Designing a minibinder against a Janibacter melonis polyketide cyclase family protein

The target is a Janibacter melonis protein annotated as polyketide cyclase / dehydrase and lipid transport, or possibly one domain of it.

Target sequence: MRVGRVDVVDDTFVRGAAEDVRAALDARGLPDPGATGWPRGCGVGEVEDRGPKGVRWVSTGRLVGSMEIWLEPVPGGTLVHHYVRGTGRHPWRSPATLARDHTVGWKRLVHEVKDEIEGRAQSAG

Starting binder sequence: QRDEEYLAEREFTRLIRRYLRAARTGDPRAAELRREVRARARRSRRTFRVLGDDDYFAHLMARFRAA

Predicted structure:
């Protein structure tokens, strides 16, 4: 078992209101990995729902500790923050690899939210 | 195929956050970090553009310049 500290700090700008960002996250079932598959290999423990400010939760499984999505209103939109503070636990992946893969999964998901809210079509046709 | 761009965006964002902290606290490494941000900014802008994060890049650079 490979075990070690995982700290993730990420922010993404979305040109939209925090309430709309929160609704888009809710529509995807976050923080429950359910249909999204994110966070990979993690379970959701206790959840603190902060309404339009975001959500914090206890993570279990591959990344044990706390996770947060914080929605900060800023001029022109919302700065979407994601934090992980915990321990990686995996049979053959390092904590650094777990942090990297977690961040990539998050970026894919939050950019889907960004595209939805900003009305950016992925099909150019 | 966007995985590399996401990681590159994160690296640049972390570099700026490191600089902003150093500038705020009077850390003597602030000048070196400032040069690193300036040296990487042009290339990083292209990464942010590919990801649709131009507004975020502008936000980060505004904070960088204000520090």
């Amino acid at each position: 078992m490979r075990v070690g500290r995982v700290d993730v700090v990420d922010d993404t700008f979305v040109r939209g209101a925090a309430e709309d960002v929160r609704a888009a996250l809710d529509a995807r079932g976050l923080p429950d990995p359910g249909a999204t598959g994110w966070p990979r290999g993690c379970g959701v423990g206790e959840v603190e729902d902060r309404g339009p400010k975001g959500v914090r939760w206890v993570s279990t499984g591959r990344l044990v500790g706390s996770m947060e999505i914080w929605l900060e209103p800023v001029p022109g939109g919302t700065l979407v923050h994601h934090y992980v503070r915990g321990t990686g636990r995996h049979p053959w992946r390092s904590p650094a690899t777990l942090a990297r893969d977690h961040t990539v999964g998050w970026k894919r998901l939050v950019h889907e939210v960004k595209d939805e809210i900003e009305g950016r079509a992925q099909s150019a046709g | 195929q966007r995985d590399e761009e996401y990681l590159a965006e994160r690296e640049f964002t972390r570099l700026i956050r490191r600089y902003l902290r150093a500038a705020r606290t009077g850390d003597p490494r602030a000048a070196e970090l400032r040069r690193e941000v300036r040296a990487r900014a042009r290339r990083s802008r292209r990464t942010f553009r590919v990801l649709g994060d131009d507004d975020y890049f502008a936000h980060l650079m505004a904070r960088f310049r204000a520090a």

All structures here are computed, and every effect on binding is a prediction rather than a measurement.

1. The first candidate makes the change R10→N in binder helix 1, where the arginine rests against target T103. It is predicted to improve binding greatly and becomes the best design so far. N10 keeps the T103 contact and adds hydrogen bonds to target D10 and the backbone of target V9. Binder R17 gives up its own bond to that backbone, while binder E9 gains one to target H111. The short amide probably suits the edge of the target strand better than a long, flexible arginine.

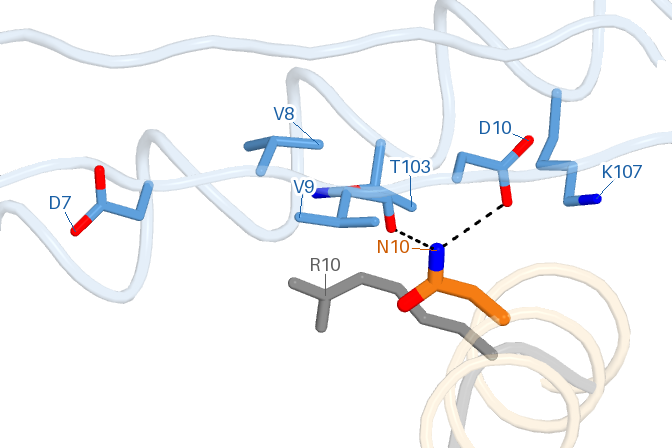
R10→N beside target V9, D10 and T103, with the old side chain in gray, the new one in orange and target residues in blue. These views use one predicted model apiece and draw its polar contacts as dashes; the text goes by what most predictions agree on, which may be fewer bonds.

2. With N10 in place, R14→A/R63→Y replaces arginines in helices 1 and 3 that only graze target V9 and L79, respectively. Predicted binding is about the same, and the pair is set aside. Neither new residue holds a lasting contact, although binder H59 now meets target F13. Both arginines seem to contribute little.

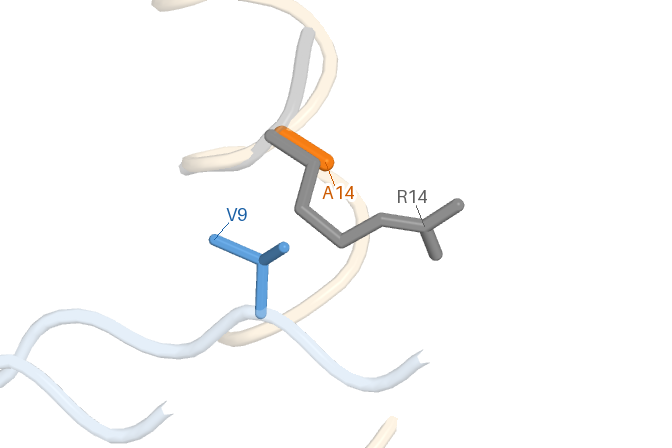
R14→A next to target V9.

3. Q1→D alters the binder's N-terminal residue, which brushes target R108. The change is expected neither to help nor to hurt, so Q1 stays. Aspartate could in principle pair with that arginine, but it forms no stable contact, perhaps because the chain end is too mobile.

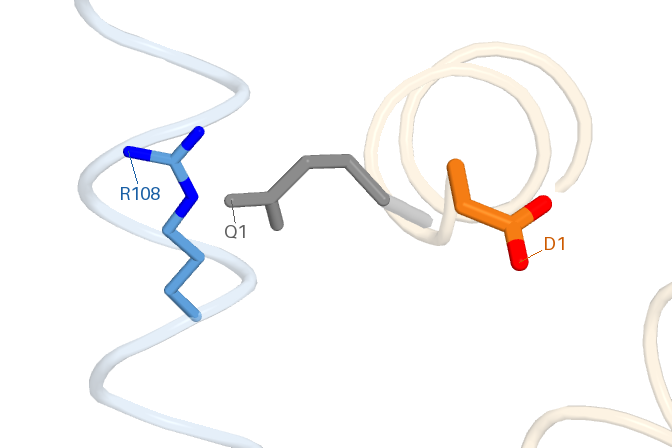
Q1→D near target R108.

4. D53→Q/D55→E changes the start of helix 3. Binder D53 hydrogen-bonds to target H111 and forms a salt bridge with target K114, while binder D55 pairs with target R15. This candidate is predicted to bind better, and both changes join N10 in the best design so far. Q53 hydrogen-bonds to the backbone of target F13 and lies against F13 and H111. E55 preserves the R15 salt bridge, and the backbone of binder G52 now bonds to K114. The new backbone bonds are a plausible source of the gain, but neither change can be credited alone.

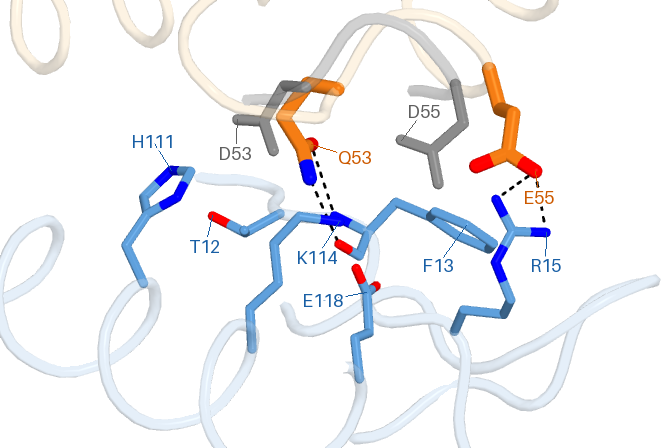
D53→Q/D55→E among target F13, R15, H111 and K114.

5. At the end of helix 2, L51→Q replaces a leucine that leans on target H111. This is predicted to weaken binding, and the leucine is retained. Q51 makes only glancing contact with target H111 and K114, which suggests that a polar amide covers the histidine ring less well than a hydrophobic side chain.

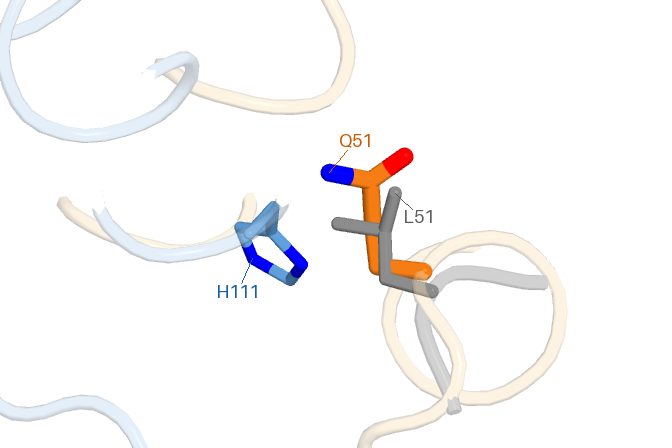
L51→Q beside target H111.

6. D3→H/L7→D alters the early turns of helix 1. Binder D3 forms a salt bridge with target R108 and touches target V104, and binder L7 sits against target R100 and V104. The pair is expected to hurt badly and is dropped. H3 merely skims V104, D7 has no steady partner, and hydrogen bonds from binder E9 and N10 disappear farther along the helix. Losing a charge pair and a hydrophobic contact together probably loosens this stretch, though the share of each is unknown.

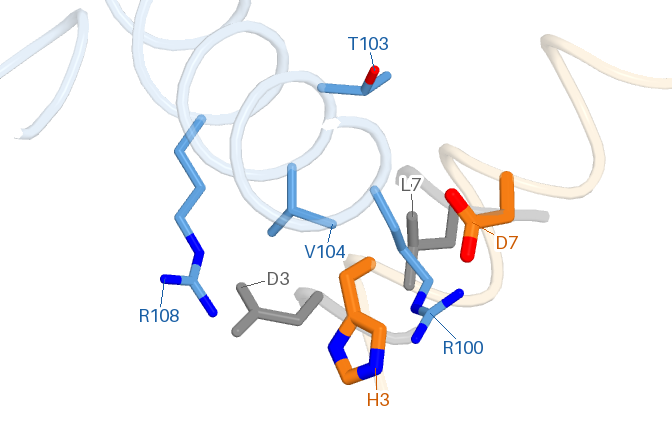
D3→H/L7→D with target R100, T103, V104 and R108.

7. In the middle of helix 1, T13→I replaces a threonine that touches target D11. Binding is predicted to be essentially unchanged, so T13 remains. Isoleucine makes the same contact, suggesting that the hydroxyl is dispensable. Nearby, binder E9 loses its packing against target K107 and its bond to target H111 and approaches the like charge of target D10, with no evident net cost.

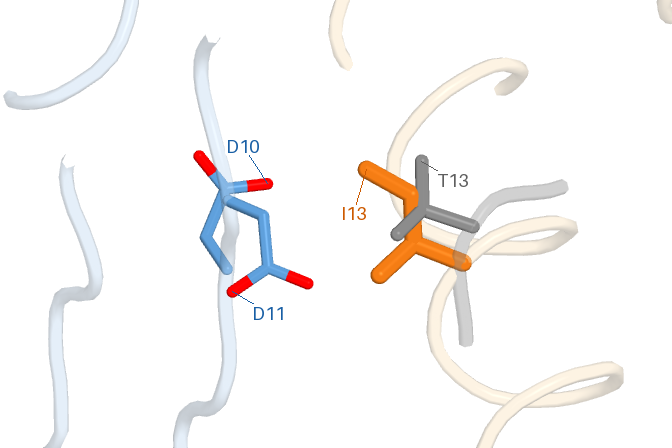
T13→I beside target D10 and D11.

8. One turn along, R17→H replaces the arginine that forms a salt bridge with target D11. The candidate is predicted to bind worse and is not kept. H17 still hydrogen-bonds to D11, but histidine is shorter and mostly neutral, so the lost charge attraction may account for the cost in this setting.

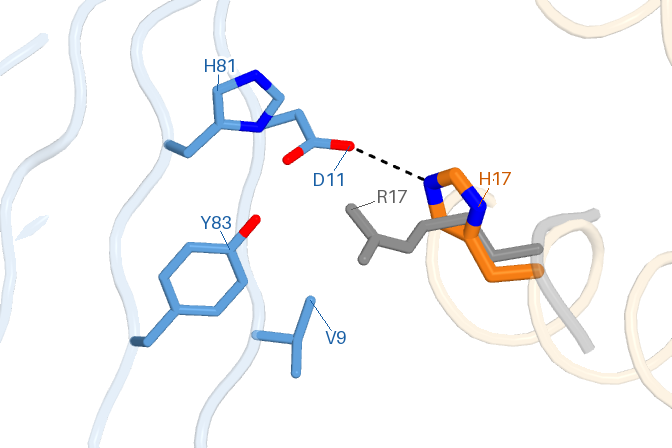
R17→H with target V9, D11, H81 and Y83.

9. E9→S/R17→H combines that replacement of the D11 partner with a change at binder E9, which pairs with target K107 and hydrogen-bonds to target H111. Predicted binding is level with the best design so far, which stays as it is. S9 scarcely reaches K107, and H17 again bonds to target D11. The contacts do not explain why the pair fares better than R17→H alone, so the value of the R17 salt bridge may depend on context.

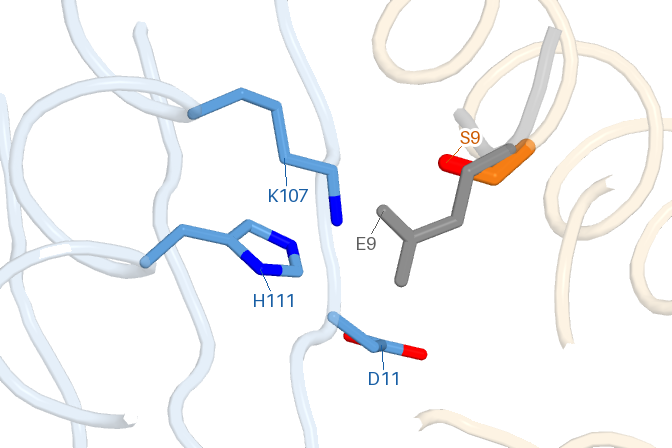
E9→S near target D11, K107 and H111.

10. N10→K replaces the helix 1 asparagine that bonds to target D10 and the V9 backbone and touches target T103. The change is predicted to impair binding, so N10 stays. Lysine keeps only the T103 contact, and binder E9 and Q53 also lose contacts. Like the original arginine, it offers a positive charge near D10 without forming a salt bridge. Hydrogen-bond geometry appears to matter more here than opposite charge.

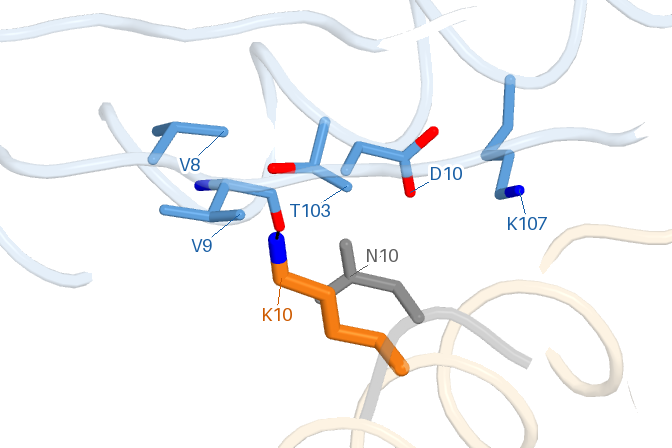
N10→K beside target V9, D10 and T103.

11. R14→Q changes a helix 1 residue that, in the best design so far, lies against target V9. No appreciable effect on binding is predicted, and the change is left out. Q14 keeps the contact and adds a hydrogen bond to the V9 backbone. Such a bond need not bring a gain, possibly because it only repays the cost of displacing water.

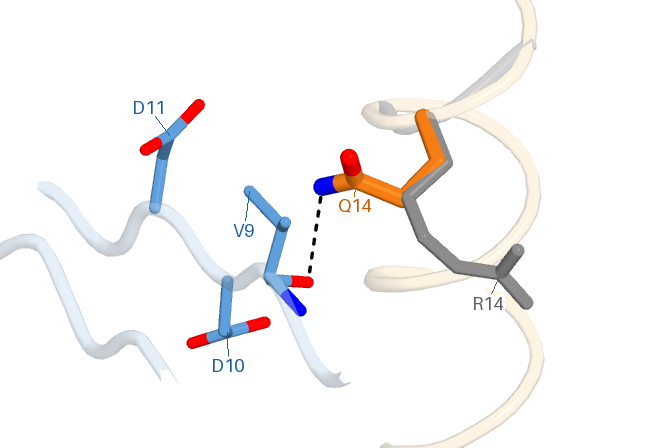
R14→Q along target V9, D10 and D11.

12. In helix 3, E55→Y replaces the glutamate paired with target R15. This candidate is expected to bind about equally well, so E55 is retained. The tyrosine lies against target F13 and R15, and binder Q53 gains contact with target K114. Added packing seems to compensate for the lost salt bridge.

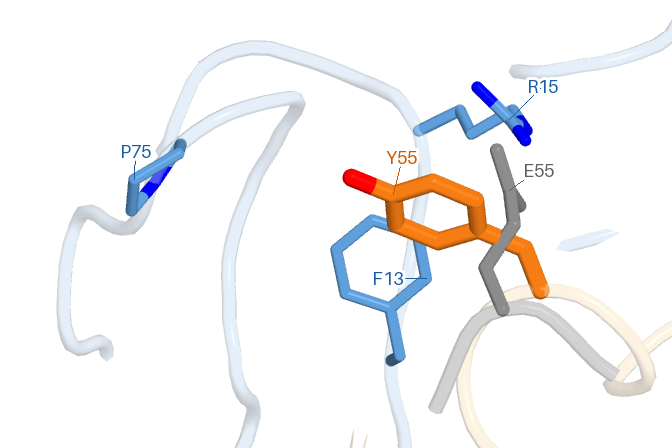
E55→Y with target F13, R15 and P75.

13. T13→I/A58→E changes the threonine touching target D11 together with a helix 3 alanine that has no regular target contact. The prediction is for little difference in binding, and neither change is adopted. I13 touches D11, and binder E9 shifts as it does with T13→I alone. E58 finds no partner, which probably explains why its charge adds nothing.

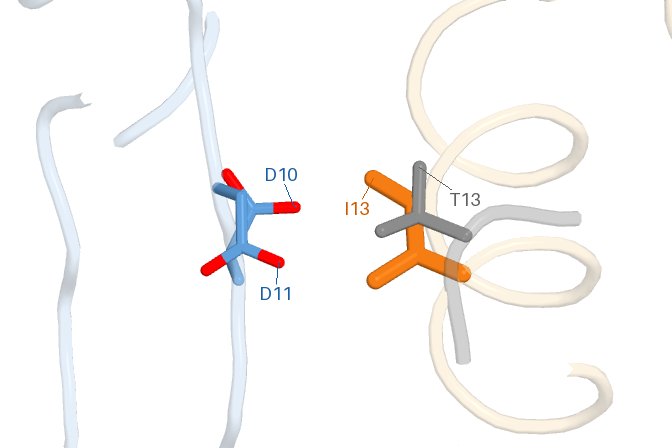
T13→I near target D10 and D11.

14. L51→E puts a glutamate in place of the helix 2 leucine that contacts target H111. It is predicted to weaken binding sharply and is discarded. E51 sits close to the negative charge of target D115. Binder G52 loses its bond to target K114 and binder Q53 loses its hold on target F13, although binder R17 gains bonds to target H81 and Y83. Repulsion that disturbs the adjacent loop would explain why glutamate does more harm than neutral glutamine.

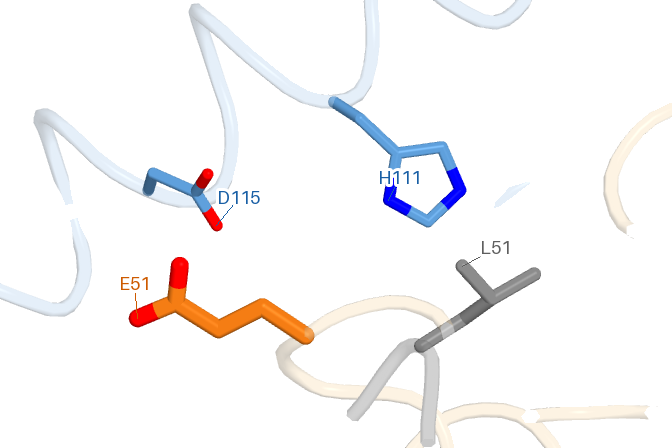
L51→E beside target H111 and D115.

15. R14→F/R17→D replaces two helix 1 arginines, the first touching target V9 and the second paired with target D11. The candidate is predicted to bind far worse, so both arginines stay. F14 maintains the V9 contact, whereas D17 has no lasting contact. Reversing the charge that faces D11 is the likelier cause, since other candidates tolerate changes at binder position 14, but a cost from phenylalanine cannot be excluded.

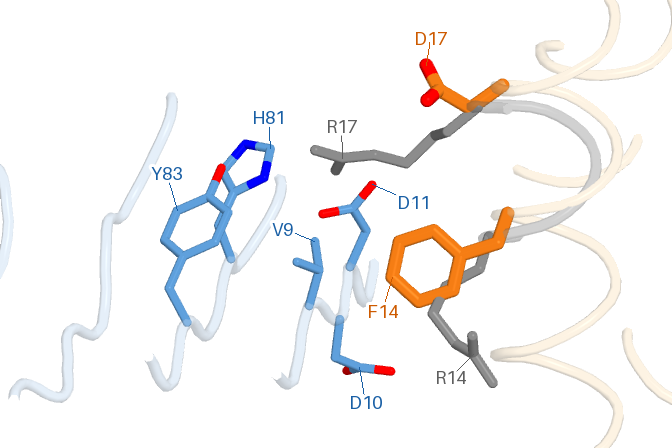
R14→F/R17→D with target V9, D11, H81 and Y83.

16. Also in helix 1, E9→Q/R14→E changes the glutamate that engages target K107 and H111 and the arginine resting on target V9. The expected effect on binding is neutral, and the pair is not carried forward. Q9 only brushes target D11 and K107, E14 leaves the interface, and binder N10 loses its V9 backbone bond and T103 contact. A new hydrogen bond from binder Q1 to target R108 may offset some of this, but the contacts do not fully explain the tolerance.

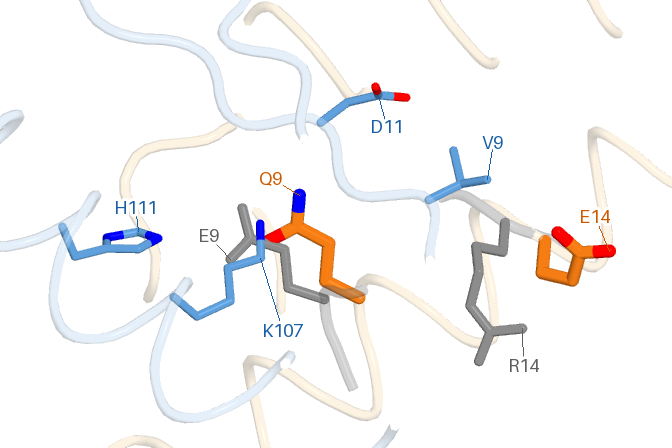
E9→Q/R14→E with target V9, D11, K107 and H111.

17. Y56→L replaces a helix 3 tyrosine that hydrogen-bonds to target D11 and packs against target D11, F13 and L79. The change is predicted to strengthen binding and is kept. L56 itself touches only D11, and binder E9 loses its packing on target K107 and its bond to target H111. Binder R17, however, now contacts target V9 and hydrogen-bonds to target H81 and Y83. The benefit may be indirect, with the smaller side chain letting R17 settle against the target sheet.

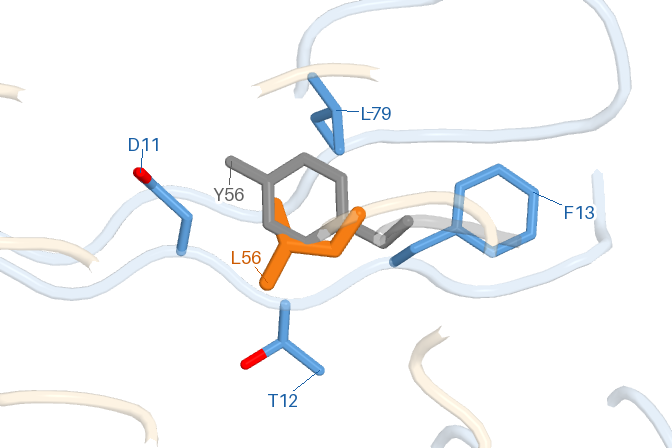
Y56→L among target D11, T12, F13 and L79.

The best design overall carries R10→N/D53→Q/D55→E/Y56→L. It is predicted to bind far better than the starting binder, and its interface is modeled with confidence.

Final binder sequence: QRDEEYLAENEFTRLIRRYLRAARTGDPRAAELRREVRARARRSRRTFRVLGQDELFAHLMARFRAA

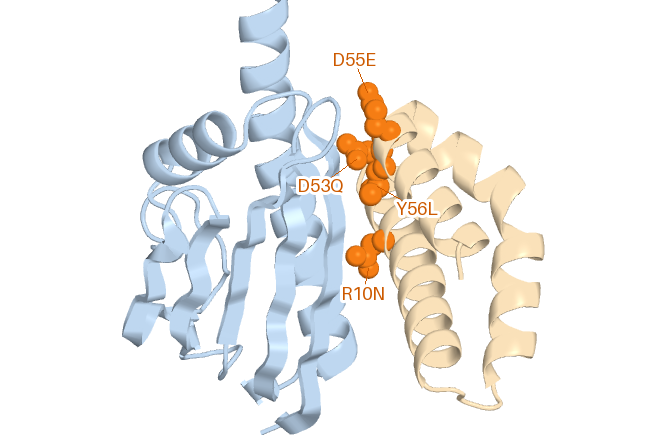
The final complex, with the target in pale blue, the binder in pale orange and side chains that differ from the start as orange spheres.

The predictions favor a binder that meets the target strand from V9 to F13 with well-placed amides. Asparagine at binder position 10 has the clearest support, outperforming both arginine and lysine. Glutamine at binder position 53 bonds to the other end of that stretch, though its benefit is seen only together with E55. Between them, the models favor arginine at binder position 17, facing target D11, H81 and Y83, and leucine over the bulkier tyrosine at position 56.

Against the target helix, the predictions favor keeping binder D3 and L7 together, an acid for target R108 and a hydrophobic side chain for target V104. Binder Y6 also lies along this helix but is never varied. Leucine is preferred at binder position 51, beside the G52 backbone bond to target K114, even though it is not a steady contact in the final model.

Binder positions 1, 9, 13, 14, 58 and 63 each accept at least one replacement with little predicted effect, some only tested in pairs, and position 55 can meet target R15 with either glutamate or tyrosine. The predictions argue against stripping the contacts at binder positions 3 and 7, placing a long basic residue at 10 or a polar one at 51, and especially introducing acids where the binder faces target D11 or D115.